Researcher: The target is the transcription elongation factor GreA/GreB C-terminal domain-containing protein from Mycobacterium.

Target sequence: MDRLLRTGPAPSDNSDVLPGGTQVTLKFADGEVVTMHVISIVEETPVGREAETLTARSPLALALVGHKAGDKVTYSTPQGESQVELVALKLPK

Starting antibody Fv, numbered sequentially along each chain: VH: EVQLVESGGGLVQPGGSLRLSCAASGFPVRRYGIHWVRQAPGKGLEWVAEFLLRDGKIYYADSVKGRFTISADTSKNTAYLQMNSLRAEDTAVYYCARERDEYYVDPGDVGLEYWGQGTLVTVSS VL: DIQMTQSPSSLSASVGDRVTITCRASQSISDYLAWYQQKPGKAPKLLIYSASRLDSGVPSRFSGSRSGTDFTLTISSLQPEDFATYYCQQFYNGVSTFGQGTKVEIK

Predicted complex (target, then binder):
Amino acid sequence: MDRLLRTGPAPSDNSDVLPGGTQVTLKFADGEVVTMHVISIVEETPVGREAETLTARSPLALALVGHKAGDKVTYSTPQGESQVELVALKLPK
Amino acid sequence: EVQLVESGGGLVQPGGSLRLSCAASGFPVRRYGIHWVRQAPGKGLEWVAEFLLRDGKIYYADSVKGRFTISADTSKNTAYLQMNSLRAEDTAVYYCARERDEYYVDPGDVGLEYWGQGTLVTVSS
Amino acid sequence: DIQMTQSPSSLSASVGDRVTITCRASQSISDYLAWYQQKPGKAPKLLIYSASRLDSGVPSRFSGSRSGTDFTLTISSLQPEDFATYYCQQFYNGVSTFGQGTKVEIK
């Protein structure tokens, strides 16, 4: 992992994206709770799991960087701003 | 396989009402932007409405605002377009279409990747 | 609302020609534009998403580009199956609009 590969020593010295393998549990505006799996690039999207997959540089994933469980997170879409609650976040080992 | 199938088109008099259905398969309708696009005979494409149920976002073209209502039934995985106070200029083939995942899978992606076959609405005296 | 001015409204070209179609947005819309092909009696088909990205299965002779508010669809070598009408669509800030369309006829 790392900074990308963690060139700095600090515990918070992370990249500007969530690492591939991160699991995020989100509560959307309609009340649906979904666990999504972060992948690094779109080509890694598992067949049949597109709705449960979140690319690391997607607007939603970028907005989650630096947030913790319980936070309400605003992210931008072409249609405007949307909001989600970060229920849980599990970093990869 | 992603599929969209429109139904409910037909002949209706001016001032009448009609409800179109868009039955979706291969994806949950609540998680993707669903658009309605229409095309009058011999004319170009006209965007009508969109919603993203998950985010509570709904938008309408000015030409239909106040007359048309977009909705969904997630238990049937189906989107609807309720059309009221119909006018002759609403005569068109109506398509439903699904967005690409512009913020979950591919960052910043826009475009209507999947389309139904269309259903014809004719508004005639 | 954002107006999309598409040109030309129609054109005739020979197989093998390079064809260029443009859409101009009335304001900045970032890369939030798509290009579609539509053949008579069929639903539109997505060609280019996000201004310049080729949709899966679309031949590489199709390409899209942006310069400011000007967007271009290019067919590098026109084929007989490219006879169709082409549309742009903007997706900026909720309310969407299409260009008027460009009918491409093969001589």

Modeller: All structures and outcomes here are a structural model's predictions, plausible but unverified by measurement.

Researcher: What does heavy Arg54Lys/Tyr59Leu do?

Modeller: It brings a large predicted loss. Heavy Arg54 originally lies against target Phe28 and forms a salt bridge with Glu32, while heavy Tyr59 hydrogen-bonds to the backbone of target Gln79. Lysine keeps the charge without the flat guanidinium group, and leucine has no hydroxyl. Either could matter, but the variant has no reliable pose.

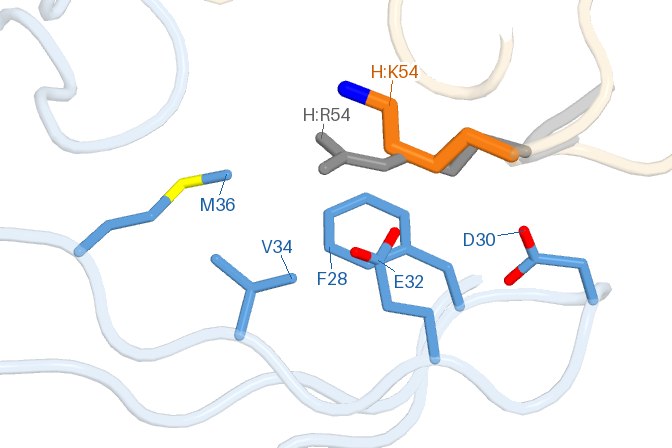
Heavy Arg54Lys, with the old side chain gray, the new one orange, and target residues including Phe28, Asp30 and Glu32 blue. Here and below, any dashes link polar atoms that lie close in one sampled model; only those that persist from model to model count as bonds in the text.

Researcher: And heavy Arg31Pro/Tyr32Asp/Lys57Ser?

Modeller: That is predicted to bind far worse, and its placement is uncertain. In the incumbent, still the starting design, heavy Arg31 touches target Ala51, heavy Lys57 bonds to the backbone of target Glu81, and heavy Tyr32 has no consistent contact. Removing positive charges and adding a negative one may suit this acidic surface poorly.

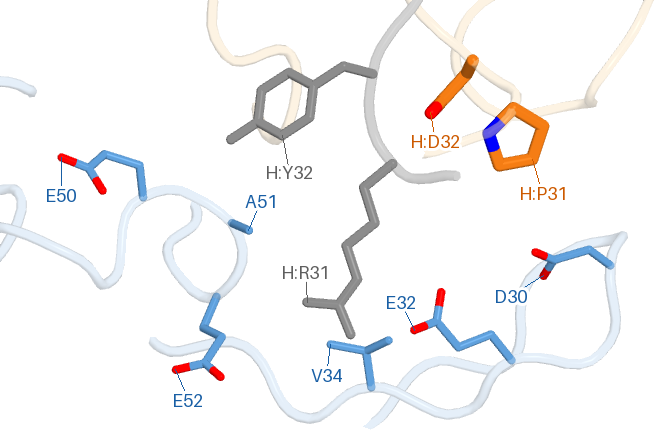
Heavy Arg31Pro/Tyr32Asp, laid onto the earlier pose, near target Glu32, Glu50, Ala51 and Glu52.

Researcher: What about heavy Lys57Pro/Tyr103Asn?

Modeller: The predicted loss is large, with no dependable pose. Proline cannot donate lysine's hydrogen bond to target Glu81, and asparagine lacks the ring that heavy Tyr103 rests against target Tyr75 and Thr77.

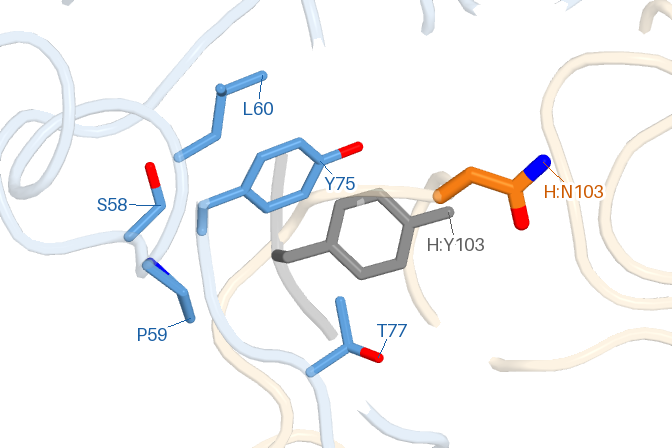
Heavy Lys57Pro/Tyr103Asn at position 103, laid onto the earlier pose, near target Leu60, Tyr75 and Thr77.

Researcher: How does heavy Arg31Gly/Val105Phe with light Asn93Ser fare?

Modeller: It is predicted to bind much worse. Glycine removes the side chain beside target Ala51. Heavy Val105 and light Asn93 bond through their backbones to target Thr55 and Pro78 respectively, which the new residues could also do in principle. Without a trustworthy pose, the cause stays open.

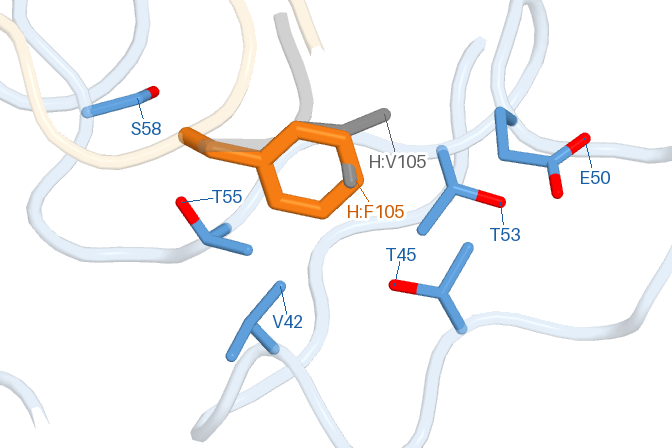
Heavy Val105Phe near target Val42, Thr45 and Thr55.

Researcher: And heavy Tyr59Ile/Tyr104Asn with light Gly94Tyr?

Modeller: A predicted loss, with the complex unresolved. Heavy Tyr104 in the incumbent fills a hydrophobic patch of target Phe28, Met36, Leu54 and Leu60, which asparagine would cover poorly. Isoleucine cannot keep heavy Tyr59's bond to target Gln79, and light Tyr94 adds bulk where glycine only grazes target Pro78 and Gln79.

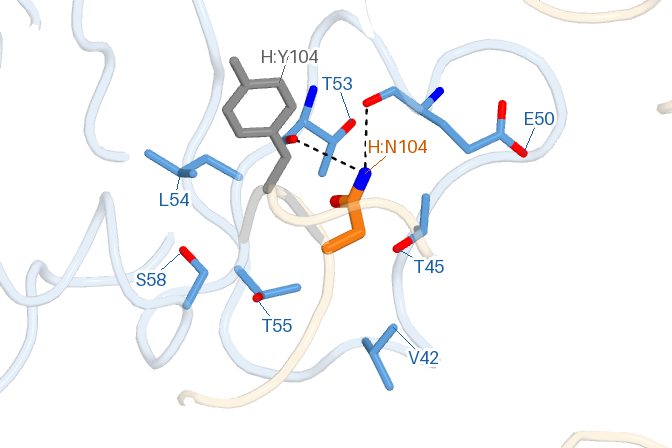
Heavy Tyr104Asn near target Thr53, Leu54 and Thr55.

Researcher: What happens with heavy Arg31Asn/Tyr59Lys?

Modeller: It is predicted to bind far worse, and the model cannot place it with confidence. The arginine beside target Ala51 and the tyrosine against target Gln79 both go. A positive charge at heavy 59 apparently does not make up for them.

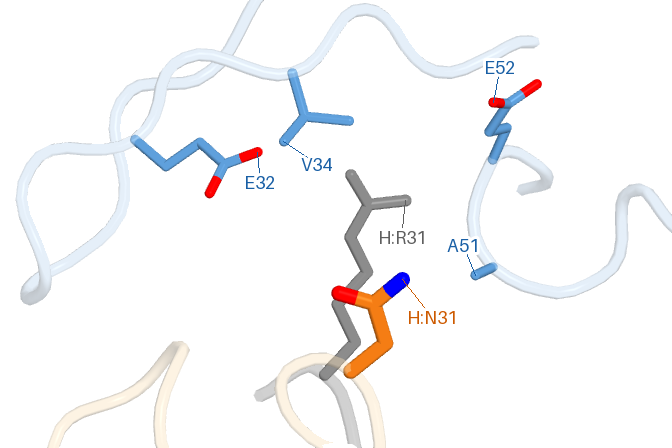
Heavy Arg31Asn near target Glu32, Ala51 and Glu52.

Researcher: What about heavy Leu53His/Asp55Glu/Val105Phe?

Modeller: This is a predicted gain and becomes the incumbent. Heavy Leu53 only brushes target Asp30, whereas histidine offers a polar ring that hydrogen-bonds to it. Heavy Glu55 keeps the bond to target Tyr75, though it now simply touches Ser82. Heavy Phe105 retains the backbone bond to target Thr55 and adds contact with Val42, Thr45 and Thr55 itself.

These additions seem to outweigh losing heavy Glu102's bond to target Gln79 and heavy Tyr103's contact with target Tyr75. Val105Phe also appeared in a losing design, so its own contribution is unclear.

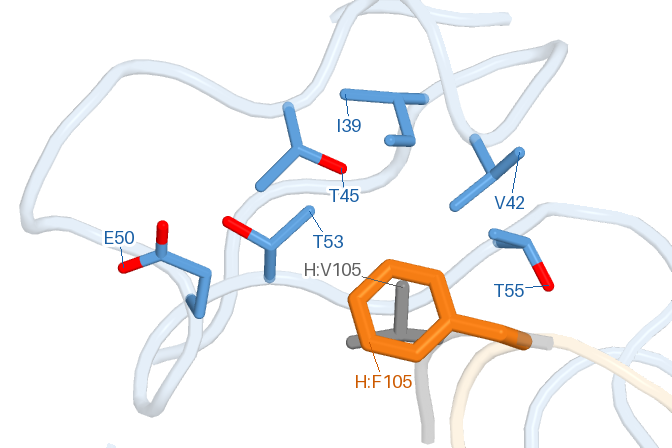
Heavy Val105Phe near target Ile39, Val42, Thr45 and Thr55.

Researcher: Starting from there, what does heavy Leu52Glu/Tyr104Trp do?

Modeller: It gives a large predicted loss and no settled pose. Heavy Leu52 lies against target Gln79, and heavy Tyr104 against target Leu54 and Leu60, with backbone bonding to Thr55. Tryptophan may be too bulky there, or glutamate unwelcome near an acidic target.

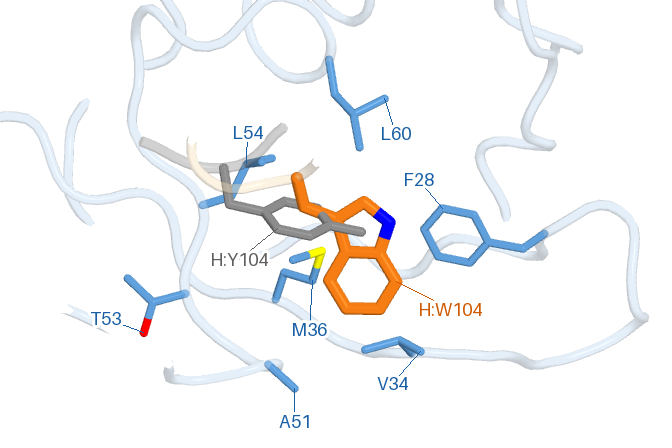
Heavy Tyr104Trp near target Phe28, Met36, Leu54 and Leu60.

Researcher: And heavy Arg31Leu with light Tyr32Leu?

Modeller: That design is predicted to bind worse. The leucines preserve contact with target Ala51 and Pro78 respectively. However, heavy Arg31 in the incumbent hydrogen-bonds to the backbone of target Glu50, Ala51 and Thr53, which a leucine side chain cannot do. That plausibly costs more than heavy Glu55's new bond to target Ser82 returns.

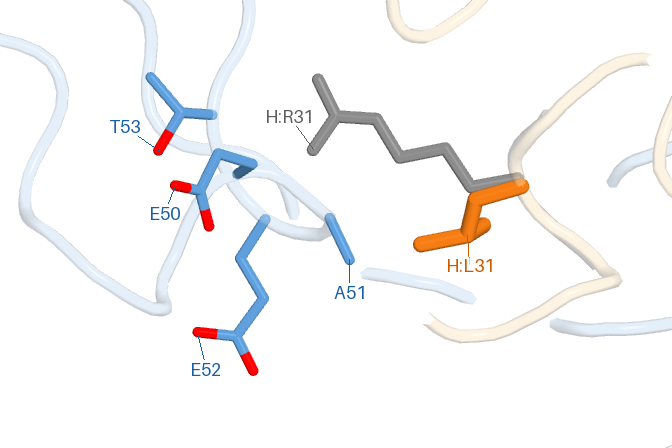
Heavy Arg31Leu near target Glu50, Ala51, Glu52 and Thr53.

Researcher: How about heavy Arg30Thr/Glu55Tyr?

Modeller: The predicted loss is large. Threonine cannot replace heavy Arg30's salt bridge to target Glu32, and tyrosine puts a bulky ring where heavy Glu55 bonds to target Tyr75 beside Ser82. The pose is too uncertain to show whether it fits.

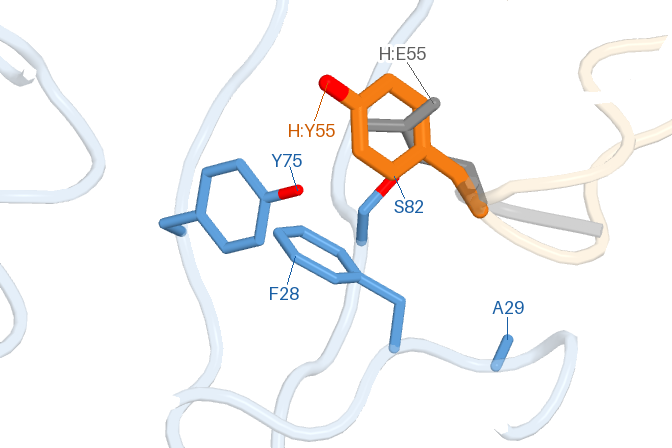
Heavy Glu55Tyr near target Phe28, Tyr75 and Ser82.

Researcher: What comes of heavy Glu102Val/Tyr104Ser?

Modeller: It is predicted to bind better and takes over as incumbent. Heavy Glu102 had no stable contact, and valine only skims target Ser58. Heavy Ser104 gives up tyrosine's hold on target Leu54 and Leu60, staying loosely near Thr55 and Ser58.

The telling change is next door: heavy Tyr103 now occupies the patch of target Phe28, Met36, Leu54 and Leu60, with a backbone bond to Thr55. The loop seems to shift so that a neighbouring tyrosine does the job. Shedding a negative charge may help too.

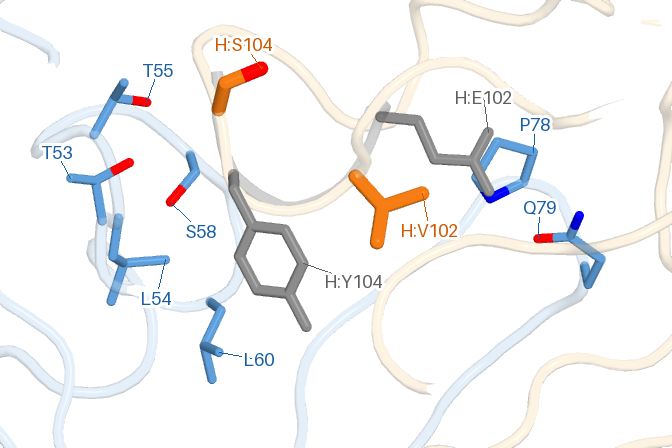
Heavy Glu102Val/Tyr104Ser near target Leu54, Thr55, Ser58 and Pro78.

Researcher: And heavy Tyr103Phe with light Tyr32Asp?

Modeller: A large predicted loss. Heavy Phe103 still reaches target Phe28, Leu54 and Leu60 and adds Tyr75, but it leaves Met36, and its backbone bonds to Ser58 instead of Thr55. Light Asp32 largely loses tyrosine's contact with target Pro78. Either the reseated ring or the weaker cover on that proline could be responsible.

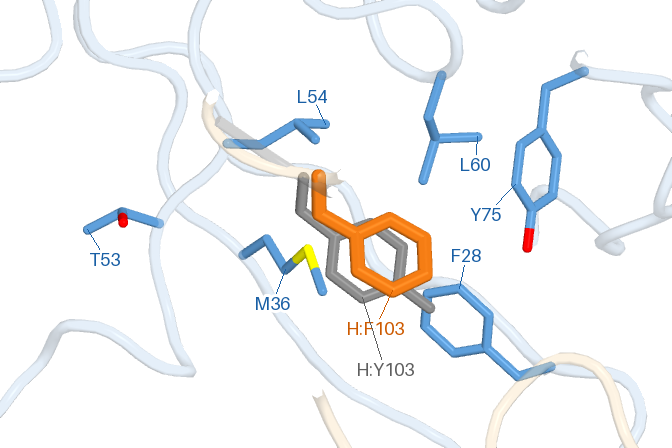
Heavy Tyr103Phe near target Phe28, Met36, Leu54, Leu60 and Tyr75.

Researcher: What about heavy Tyr103Leu with light Tyr92Ser/Asn93Arg?

Modeller: This is predicted to bind far worse. Heavy Leu103 only grazes the hydrophobic patch, missing target Phe28 and Met36 and losing the backbone bond to Thr55. Light 92 stays marginal at target Pro78, and light 93 keeps its backbone bond there. I would suspect the underfilled patch, although the substitutions are not separated.

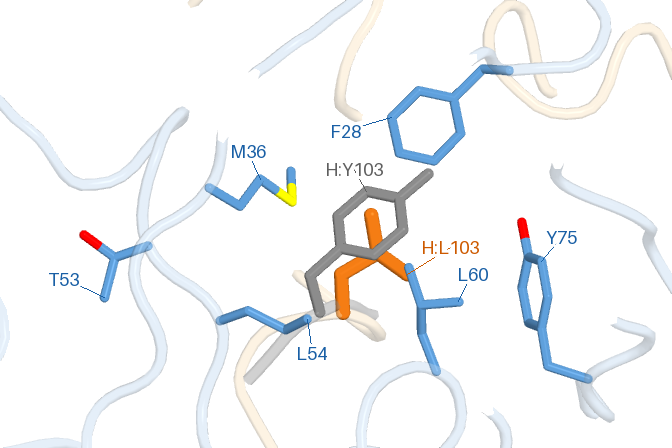
Heavy Tyr103Leu near target Phe28, Met36, Leu54 and Leu60.

Researcher: How does heavy Lys57Gly/Ser104Val do?

Modeller: It shows a large predicted loss. Heavy Val104 makes more contact than serine, touching target Val42, Thr53 and Thr55 and bonding to Thr55 through its backbone. But glycine drops the bond to target Glu81, heavy Tyr59 loses its bond to target Gln79, and heavy Phe105 loses its own to target Thr55. The added packing apparently cannot compensate.

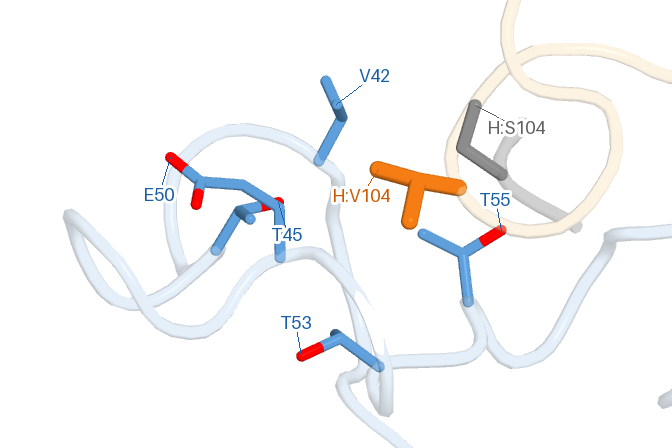
Heavy Ser104Val near target Val42, Thr53 and Thr55.

Researcher: And heavy Leu52Arg/Pro107Asp?

Modeller: That yields a predicted gain and is the new incumbent. The longer heavy Arg52 keeps leucine's contact with target Gln79 and extends to Thr77. Heavy Asp107 trades proline's contact with target Pro59 for a faint approach to Arg57 and Pro59.

Elsewhere, heavy Arg30 and Arg31 form salt bridges with target Glu52, while heavy Arg31 releases the backbone of target Glu50 and Ala51. Better charge pairing may explain the gain, though neither substitution can be credited alone.

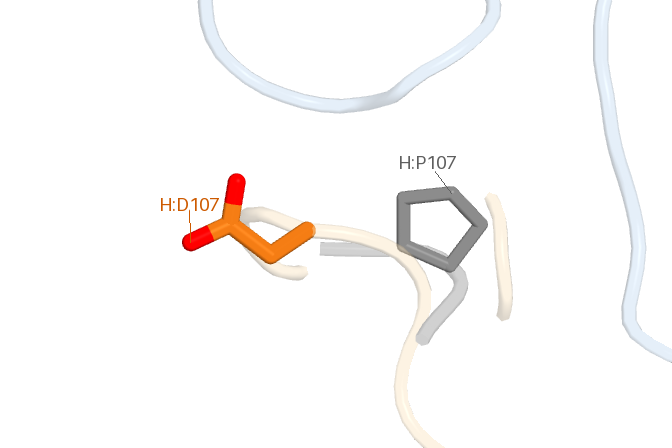
Heavy Pro107Asp, with the old binder laid onto the new pose and no target residue close enough to draw.

Researcher: What does heavy Ser104Tyr with light Asn93Ser do?

Modeller: It is predicted to bind much worse. Heavy Ser104 makes a backbone bond to target Thr55, whereas the restored tyrosine also claims the hydrophobic patch that heavy Tyr103 fills in the incumbent. Light Ser93 turns a faint contact with target Pro78 into a backbone bond. Yet the salt bridges to target Glu52 disappear, as does heavy Arg52's contact with target Gln79, suggesting a return toward the earlier, less favorable arrangement.

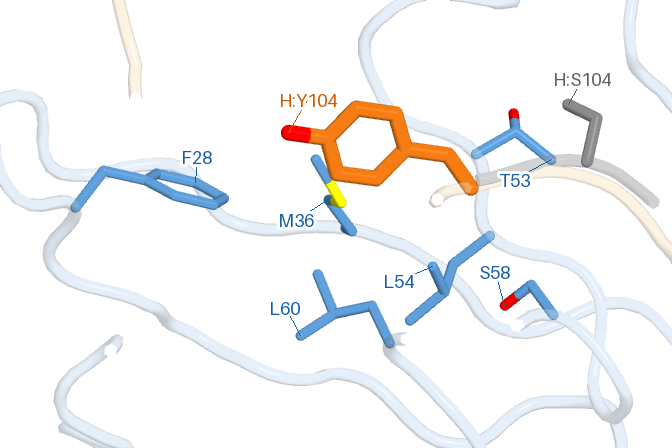
Heavy Ser104Tyr, with the old binder laid onto the new pose, near target Phe28, Met36, Leu54 and Leu60.

Researcher: Which design is best overall?

Modeller: The one carrying heavy Leu52Arg/Leu53His/Asp55Glu/Glu102Val/Tyr104Ser/Val105Phe/Pro107Asp, with the light chain unchanged. It is predicted to bind far better than the start, and its modelled interface is confident.

Its sequence is: VH: EVQLVESGGGLVQPGGSLRLSCAASGFPVRRYGIHWVRQAPGKGLEWVAEFRHREGKIYYADSVKGRFTISADTSKNTAYLQMNSLRAEDTAVYYCARERDVYSFDDGDVGLEYWGQGTLVTVSS VL: DIQMTQSPSSLSASVGDRVTITCRASQSISDYLAWYQQKPGKAPKLLIYSASRLDSGVPSRFSGSRSGTDFTLTISSLQPEDFATYYCQQFYNGVSTFGQGTKVEIK

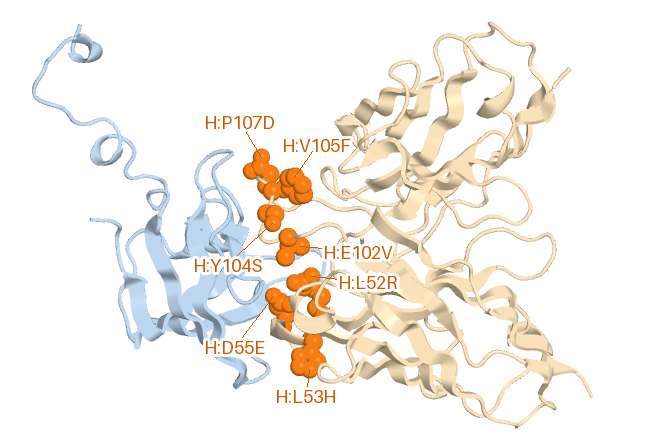
The whole final complex, with the target pale blue, the binder pale orange and side chains that differ from the start as orange spheres.

Researcher: So what does this target want from a binder?

Modeller: The predictions favor a tyrosine in the hydrophobic patch of target Phe28, Met36, Leu54 and Leu60. Heavy Tyr103 supplies it, with a small serine at 104 and backbone bonds from heavy 103 to 105 to target Thr55.

At the acidic target residues Asp30, Glu32 and Glu52, they favor positive charges and hydrogen-bond donors: heavy Arg30, Arg31, His53 and Arg54. Along target Tyr75 to Ser82, they favor polar partners, with heavy Glu55 bonding to Tyr75, heavy Glu50, Glu99 and Tyr59 to Gln79, and heavy Lys57 to Glu81. Heavy Arg52 lies against target Thr77 and Gln79, while heavy Val102 and Val110 give target Pro78 nonpolar cover.

They disfavor replacing heavy Arg31, Lys57, Tyr59 or Tyr103, and putting a large ring back at heavy 104. Since every design combines substitutions, these preferences are inferences from recurring patterns.